# Mutating a minibinder against a Rap1a immunity protein

The target was a Rap1a immunity protein domain-containing protein from Alphaproteobacteria.

Target sequence: MKYIIFLGLFFFFYQVPNQANAYVDGKTLLSGCKDEPGSTMRSICLGYVSAIADIMRSSSVGNRKACLDKKMKLTELIKETVAFIEKSRLDRNKPAAELITVAFSNKYTCEKK

Starting binder: MSREEARRRAREGAEEIRRRVRELMADPDPEAAAELRRAIRRHFRFLRSLLLRAADDPELQAEIFVIYGVLRELLDMLQ

A model of the two together, with the target as the first chain:
């Protein structure tokens, strides 16, 4: 009885301390992109992917360019970003914004330039 | 504009939009919905410009990306 109560209090305090950096890394992005629609983690994925896509349609990011079709749906862009990060040898601890930029540059090349 | 002021404007604009979404859900109005969608798209332009100017500040960028995602979901609700 007493040990059960103590273990219950231990699990109550066993919430993972959130000591992560303020920026989102690739691991966090992957987790967010796989989360349920409407969750906070899913909103992180939507924000990172959609914002970078919107920017890259009209300008380069860190000397990287991508040729994104205006008709591409956000769900497609998320799917390709996840696939790229999962298959790549890039460090998933890198900032999510960098990984997305690289993913778009590799997938949606401006080859005919 | 300072980084602290940029943060404040980003958050305050998003909170105002969230408030207006709640009001619209309580009292639907197609004309108000259209205006709110336009307001969200204007805030997106501000947030994108801020992301470009804050290239050396990953903490600010992360905060802006999260706000962008929240507004993206609100915009999708209005369509």
């Amino acid at each position: 009885m007493k040990y059960i109560i103590f273990l219950g209090l231990f699990f109550f305090f066993y919430q993972v301390p959130n000591q992560a950096n303020a920026y989102v890394d690739g691991k966090t992005l992957l987790s967010g992109c796989k989360d349920e629609p409407g969750s906070t983690m899913r909103s992180i994925c939507l924000g990172y992917v959609s914002a970078i896509a919107d920017i890259m349609r009209s300008s380069s990011v860190g000397n990287r360019k991508a040729c994104l079709d205006k008709k591409m749906k956000l769900t497609e862009l998320i799917k390709e970003t996840v696939a790229f990060i999962e298959k790549s040898r890039l460090d998933r601890n890198k900032p999510a914004a960098e990984l997305i930029t690289v993913a778009f540059s590799n997938k949606y090349t401006c080859e005919k330039k | 504009m300072s980084r602290e002021e940029a943060r404040r404007r980003a958050r305050e604009g998003a909170e105002e939009i969230r408030r207006r979404v709640r009001e619209l859900m309580a009292d639907p109005d197609p004309e108000a919905a259209a205006e709110l969608r336009r307001a969200i798209r204007r805030h997106f332009r501000f947030l994108r410009s801020l992301l470009l100017r804050a290239a050396d500040d990953p903490e600010l960028q992360a905060e802006i990306f999260v706000i962008y995602g929240v507004l993206r979901e609100l915009l999708d609700m209005l369509q």

All structures and binding effects here were predicted, and none was tested experimentally.

## 1. F65W and R72Q

We began on binder helix 3 with F65W and R72Q. F65 nestled against target Y48, A51, I52 and A97, while R72 touched target L74. The pair scored far below the starting design, our first baseline, and could not be placed reliably. Perhaps tryptophan was too bulky, though either mutation could have been responsible.

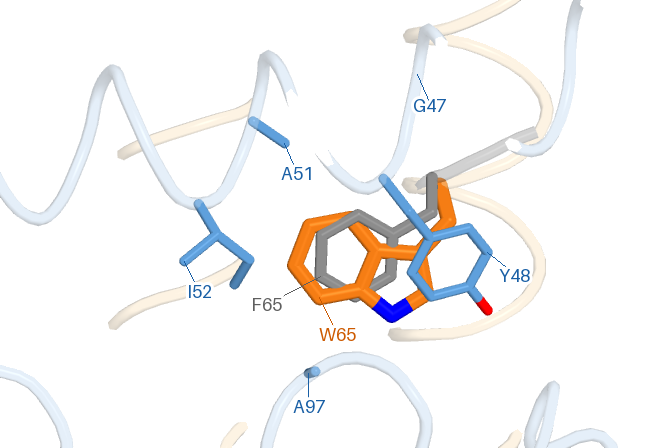
F65W, with the old side chain gray, the new one orange, and target residues including Y48, A51 and I52 blue. The close-ups each come from a single predicted structure, whose polar contacts are dashed; the text follows the consensus of the predictions, so the two can differ.

## 2. E59R and Y68D

Next came E59R and Y68D, also on helix 3. E59 grazed target A22; Y68 covered target G47, S50 and A51 and hydrogen-bonded to D54. The predicted effect was strongly negative, leaving no dependable pose. One suspect was the acid introduced near the target's acidic D54.

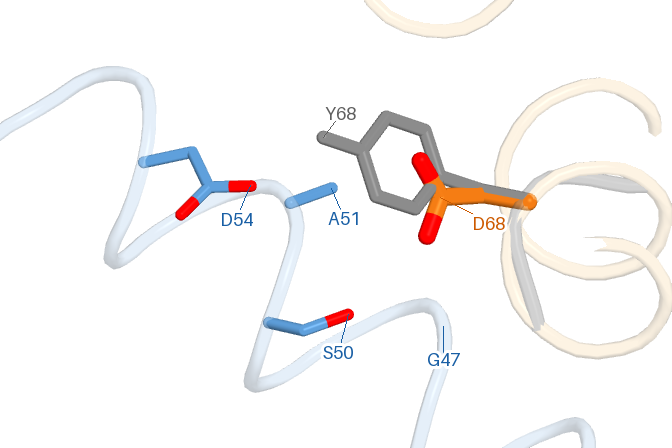
Y68D overlaid on the earlier pose, beside target G47, S50, A51 and D54.

## 3. Y68R

What about Y68R alone, replacing that same ring beside target D54? It underperformed severely in silico, with no convincing placement. Opposite charge apparently could not substitute for a flat ring lying over small residues.

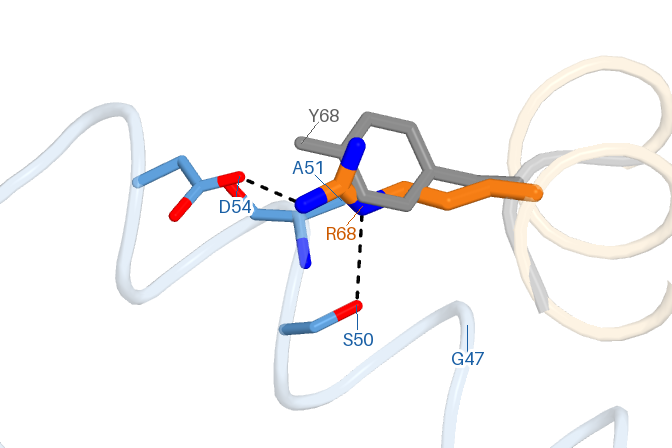
Y68R beside target G47, S50, A51 and D54.

## 4. R53A and A54F

R53A in binder helix 2 and A54F in the following loop changed residues without stable target contacts. The variant scored above the baseline and replaced it. Neither new residue engaged the target steadily, so contacts did not explain the gain.

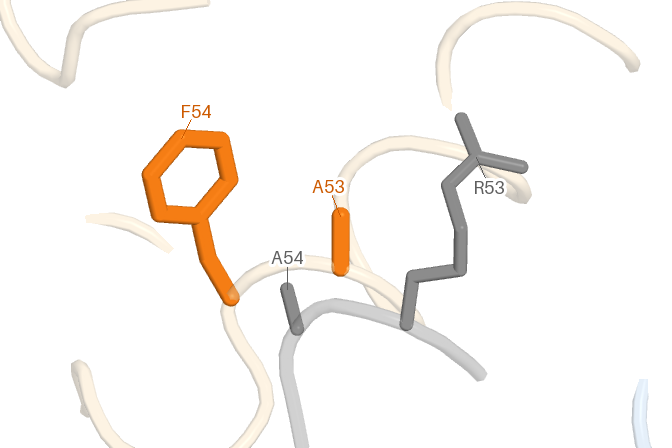
R53A and A54F, with no target residue close enough to show.

## 5. E59M and G69V

Back on helix 3, we had E59M and G69V. E59 now shared a backbone hydrogen bond with target A22, and G69 skimmed target S43, L46 and G47. This step scored far below the baseline. Its pose was uncertain, possibly because valine needed room where glycine let the helices approach closely.

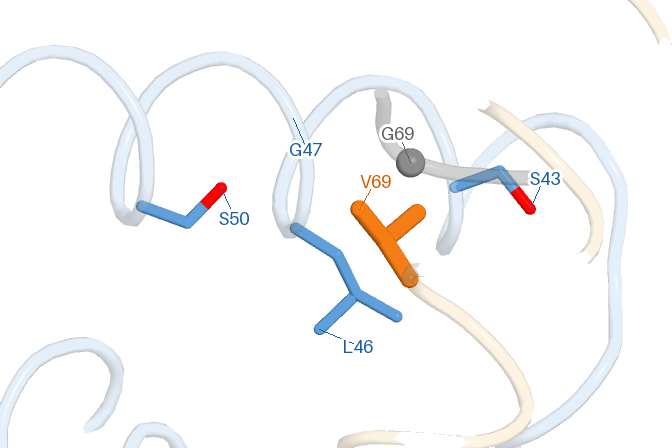
G69V facing target S43, L46, G47 and S50.

## 6. V70A

V70A trimmed a helix 3 residue that only brushed target S43. Its predicted effect was negative. Alanine kept the same faint contact, leaving the loss unexplained.

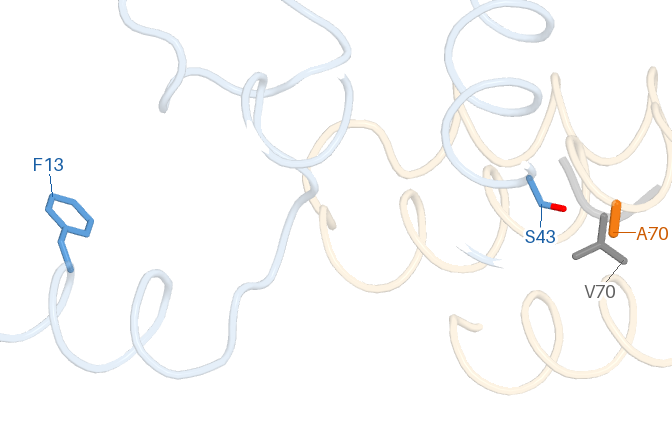
V70A near target F13 and S43.

## 7. E59P and R72Q

E59P and R72Q altered the binder's backbone partner for target A22 and its contact with target L74. Together they outperformed the baseline in silico and were carried forward. P59 rested against target A22, and Q72 still met L74. Proline may have steadied the beginning of helix 3, but this step isolated neither mutation.

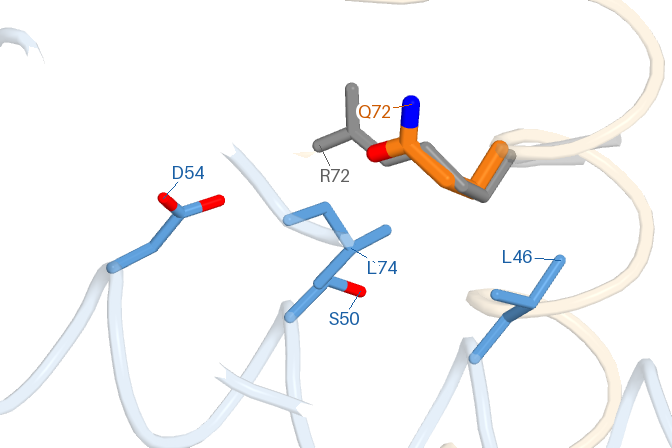
R72Q among target L46, S50, D54 and L74.

## 8. E73S

E73S shortened a helix 3 glutamate that hydrogen-bonded to target S43 and the G38 backbone, and leaned on G38 and L46. The result scored below the baseline. Serine merely grazed target L46, probably lacking the reach or charge to hold either hydrogen bond.

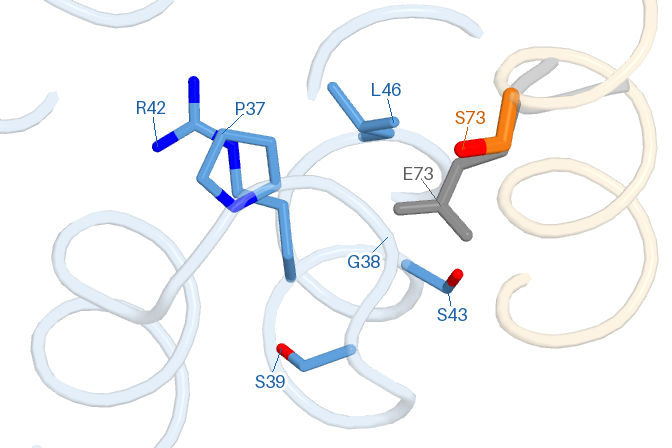
E73S near target G38, S43 and L46.

## 9. F65I and E73D

F65I replaced the binder's ring against target Y48 and I52, while E73D shortened the acid bonded to target G38 and S43. In silico, the pair underperformed by a wide margin. No reliable pose emerged; lost aromatic packing, reduced reach, or both might have been the cause.

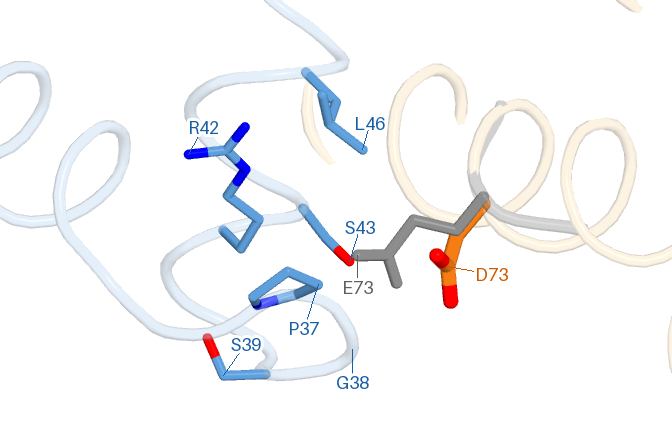
E73D superimposed on the earlier pose, near target G38, S43 and L46.

## 10. L52P and V70Y

L52P on helix 2 came with V70Y on helix 3. The old residues lightly touched target I55 and S43, respectively. The predicted effect was sharply negative, and the binder's position became uncertain. Proline plausibly disrupted helix 2, although crowding by tyrosine remained possible.

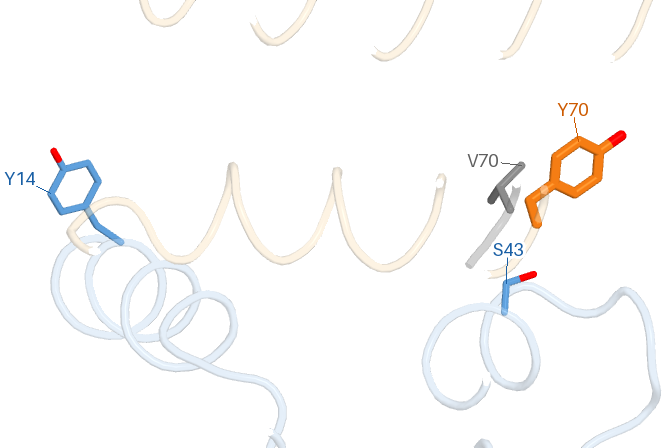
V70Y near target Y14 and S43.

## 11. P59H

P59H exchanged the binder proline resting on target A22. It underperformed the baseline in silico. Histidine contacted A22 and formed a backbone hydrogen bond with it, but the binder shifted and its E73 lost packing against target G38. Proline's rigidity may have mattered more than that added bond.

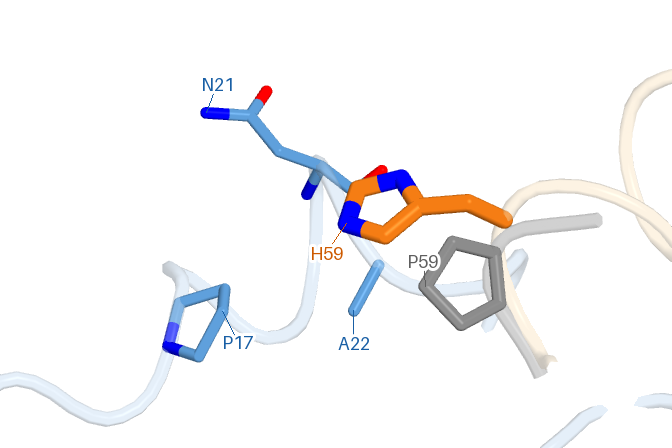
P59H beside target P17, N21 and A22.

## 12. V66Y

V66Y enlarged a helix 3 residue that scarcely reached target I44. Here the predicted effect was positive, giving us a new baseline. Tyrosine spread across target T40, S43 and I44, likely covering surface that valine left open. Elsewhere, binder Q72 gained packing against target S50, while binder L51 and E73 lost theirs against target I55 and G38.

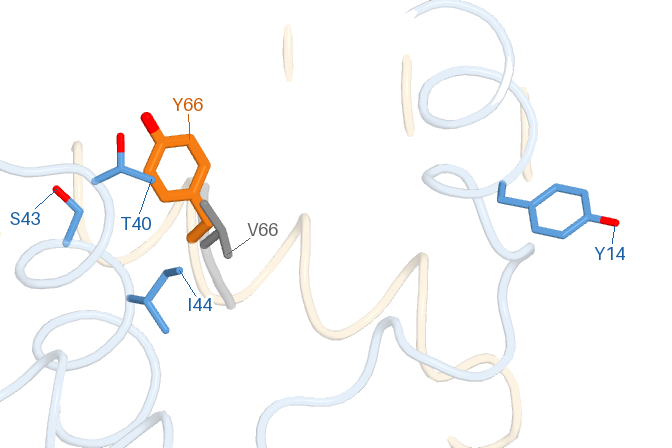
V66Y with target Y14, T40, S43 and I44.

## 13. L51Q and E73D

Then came L51Q on helix 2, together with E73D. L51 brushed target A51 and I55; E73 bonded to target G38 and S43 and touched L46. The combination scored far below the baseline, without a trustworthy pose. Glutamine may have suited its nonpolar surroundings poorly, though this step alone could not separate the mutations.

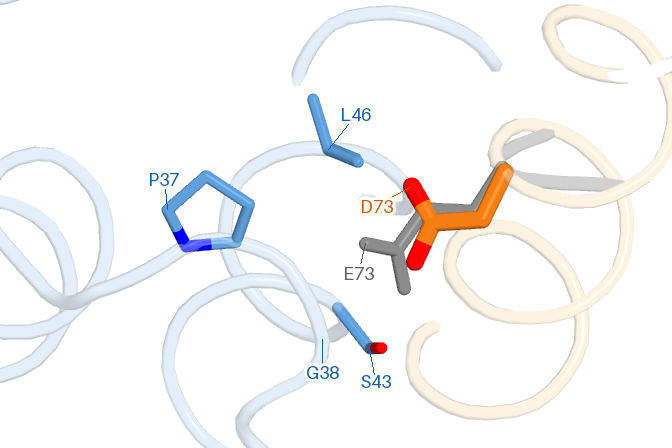
E73D laid over the earlier pose, with target P37, G38, S43 and L46.

## 14. F65Y and Q72R

F65Y added a hydroxyl to the ring against target G47, Y48, A51 and I52, and Q72R restored arginine beside target S50 and L74. The variant scored about level with the baseline, which stayed. Both residues kept their partners, while the pose shifted and binder Y68 gained contact with target G47. Tyrosine apparently preserved phenylalanine's fit.

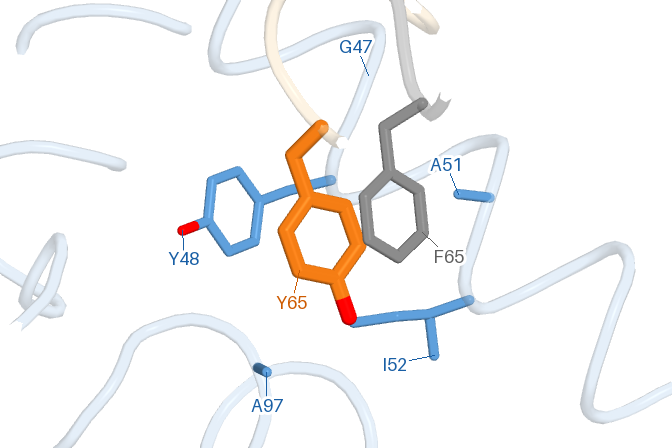
F65Y among target G47, Y48, A51, I52 and A97.

## 15. P58I

P58I replaced a proline early in helix 3 that skimmed target A22 and Y23. The predicted effect was negative. Isoleucine settled against target Y23, and binder L51 regained target I55, but binder Q72 lost target S50. Perhaps proline's influence on the helix outweighed the added packing.

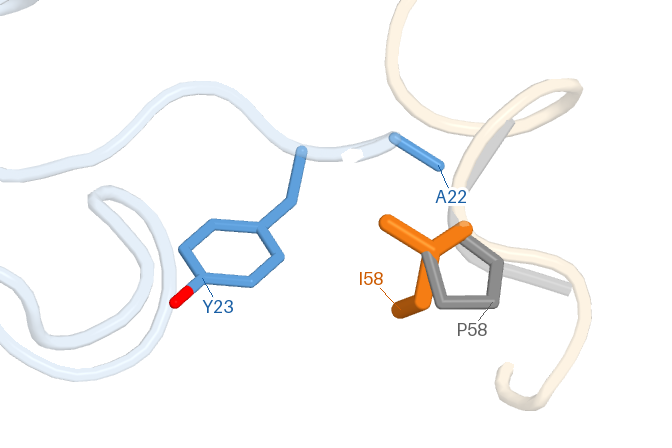
P58I near target A22 and Y23, with the old binder laid onto the new pose.

## 16. F65N and Y68S

F65N and Y68S put small polar residues in place of two binder rings, one against target Y48 and I52, the other against S50, A51 and D54. This variant underperformed heavily in silico. It found no credible placement, probably because so much aromatic surface disappeared at once.

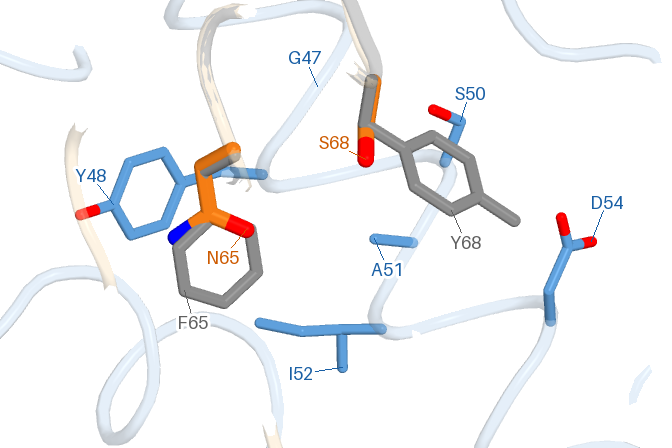
F65N and Y68S overlaid on the earlier pose, near target Y48, A51, I52 and D54.

## 17. E73D

E73D alone shortened the binder glutamate contacting target G38, S43 and L46. The predicted effect was roughly neutral, and the baseline stood. Aspartate retained only the hydrogen bond to target S43, which apparently sufficed. That pointed toward L51Q in step 13 and, less directly, F65I in step 9, although combined effects remained possible.

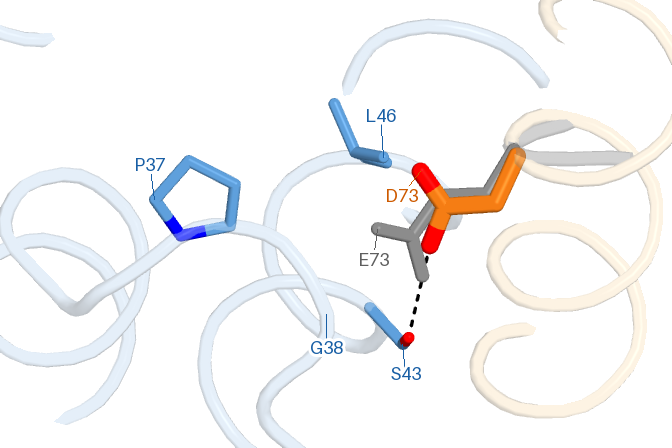
E73D beside target P37, G38, S43 and L46.

## What the predictions favored

The best design came from step 12. Carrying R53A, A54F, E59P, V66Y and R72Q, it scored far above the start, with a confidently modeled interface.

Final binder: MSREEARRRAREGAEEIRRRVRELMADPDPEAAAELRRAIRRHFRFLRSLLLAFADDPPLQAEIFYIYGVLQELLDMLQ

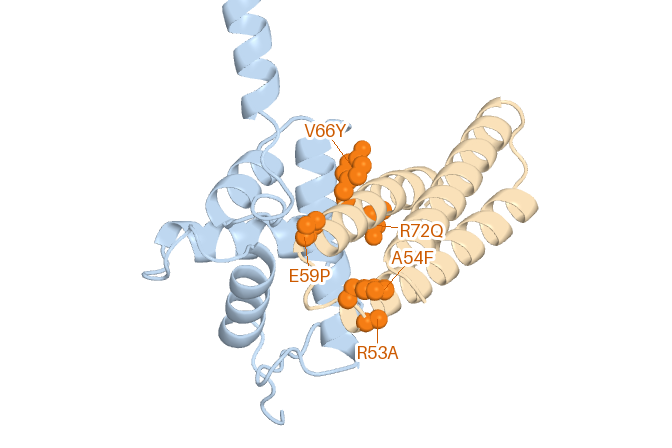
The final complex, with the target pale blue, the binder pale orange and the mutated side chains as orange spheres.

So what did this target want? The predictions favored an aromatic face on binder helix 3: phenylalanine or perhaps tyrosine at 65 against target Y48, A51 and I52, tyrosine at 66 over target T40, S43 and I44, and tyrosine at 68 bonded to target D54. They also favored an acid at binder position 73 reaching target S43, and prolines at 58 and 59. Either glutamine or arginine at 72 met target L74. On helix 2, binder R48 formed a salt bridge with target D54 but was never varied. R53A and A54F helped jointly, without steady target contact.

The predictions argued against arginine at binder position 68, alanine at 70 and serine at 73. More tentatively, because these mutations came in pairs, they favored keeping leucines at 51 and 52 and glycine at 69, and avoiding oversized or nonaromatic side chains at 65.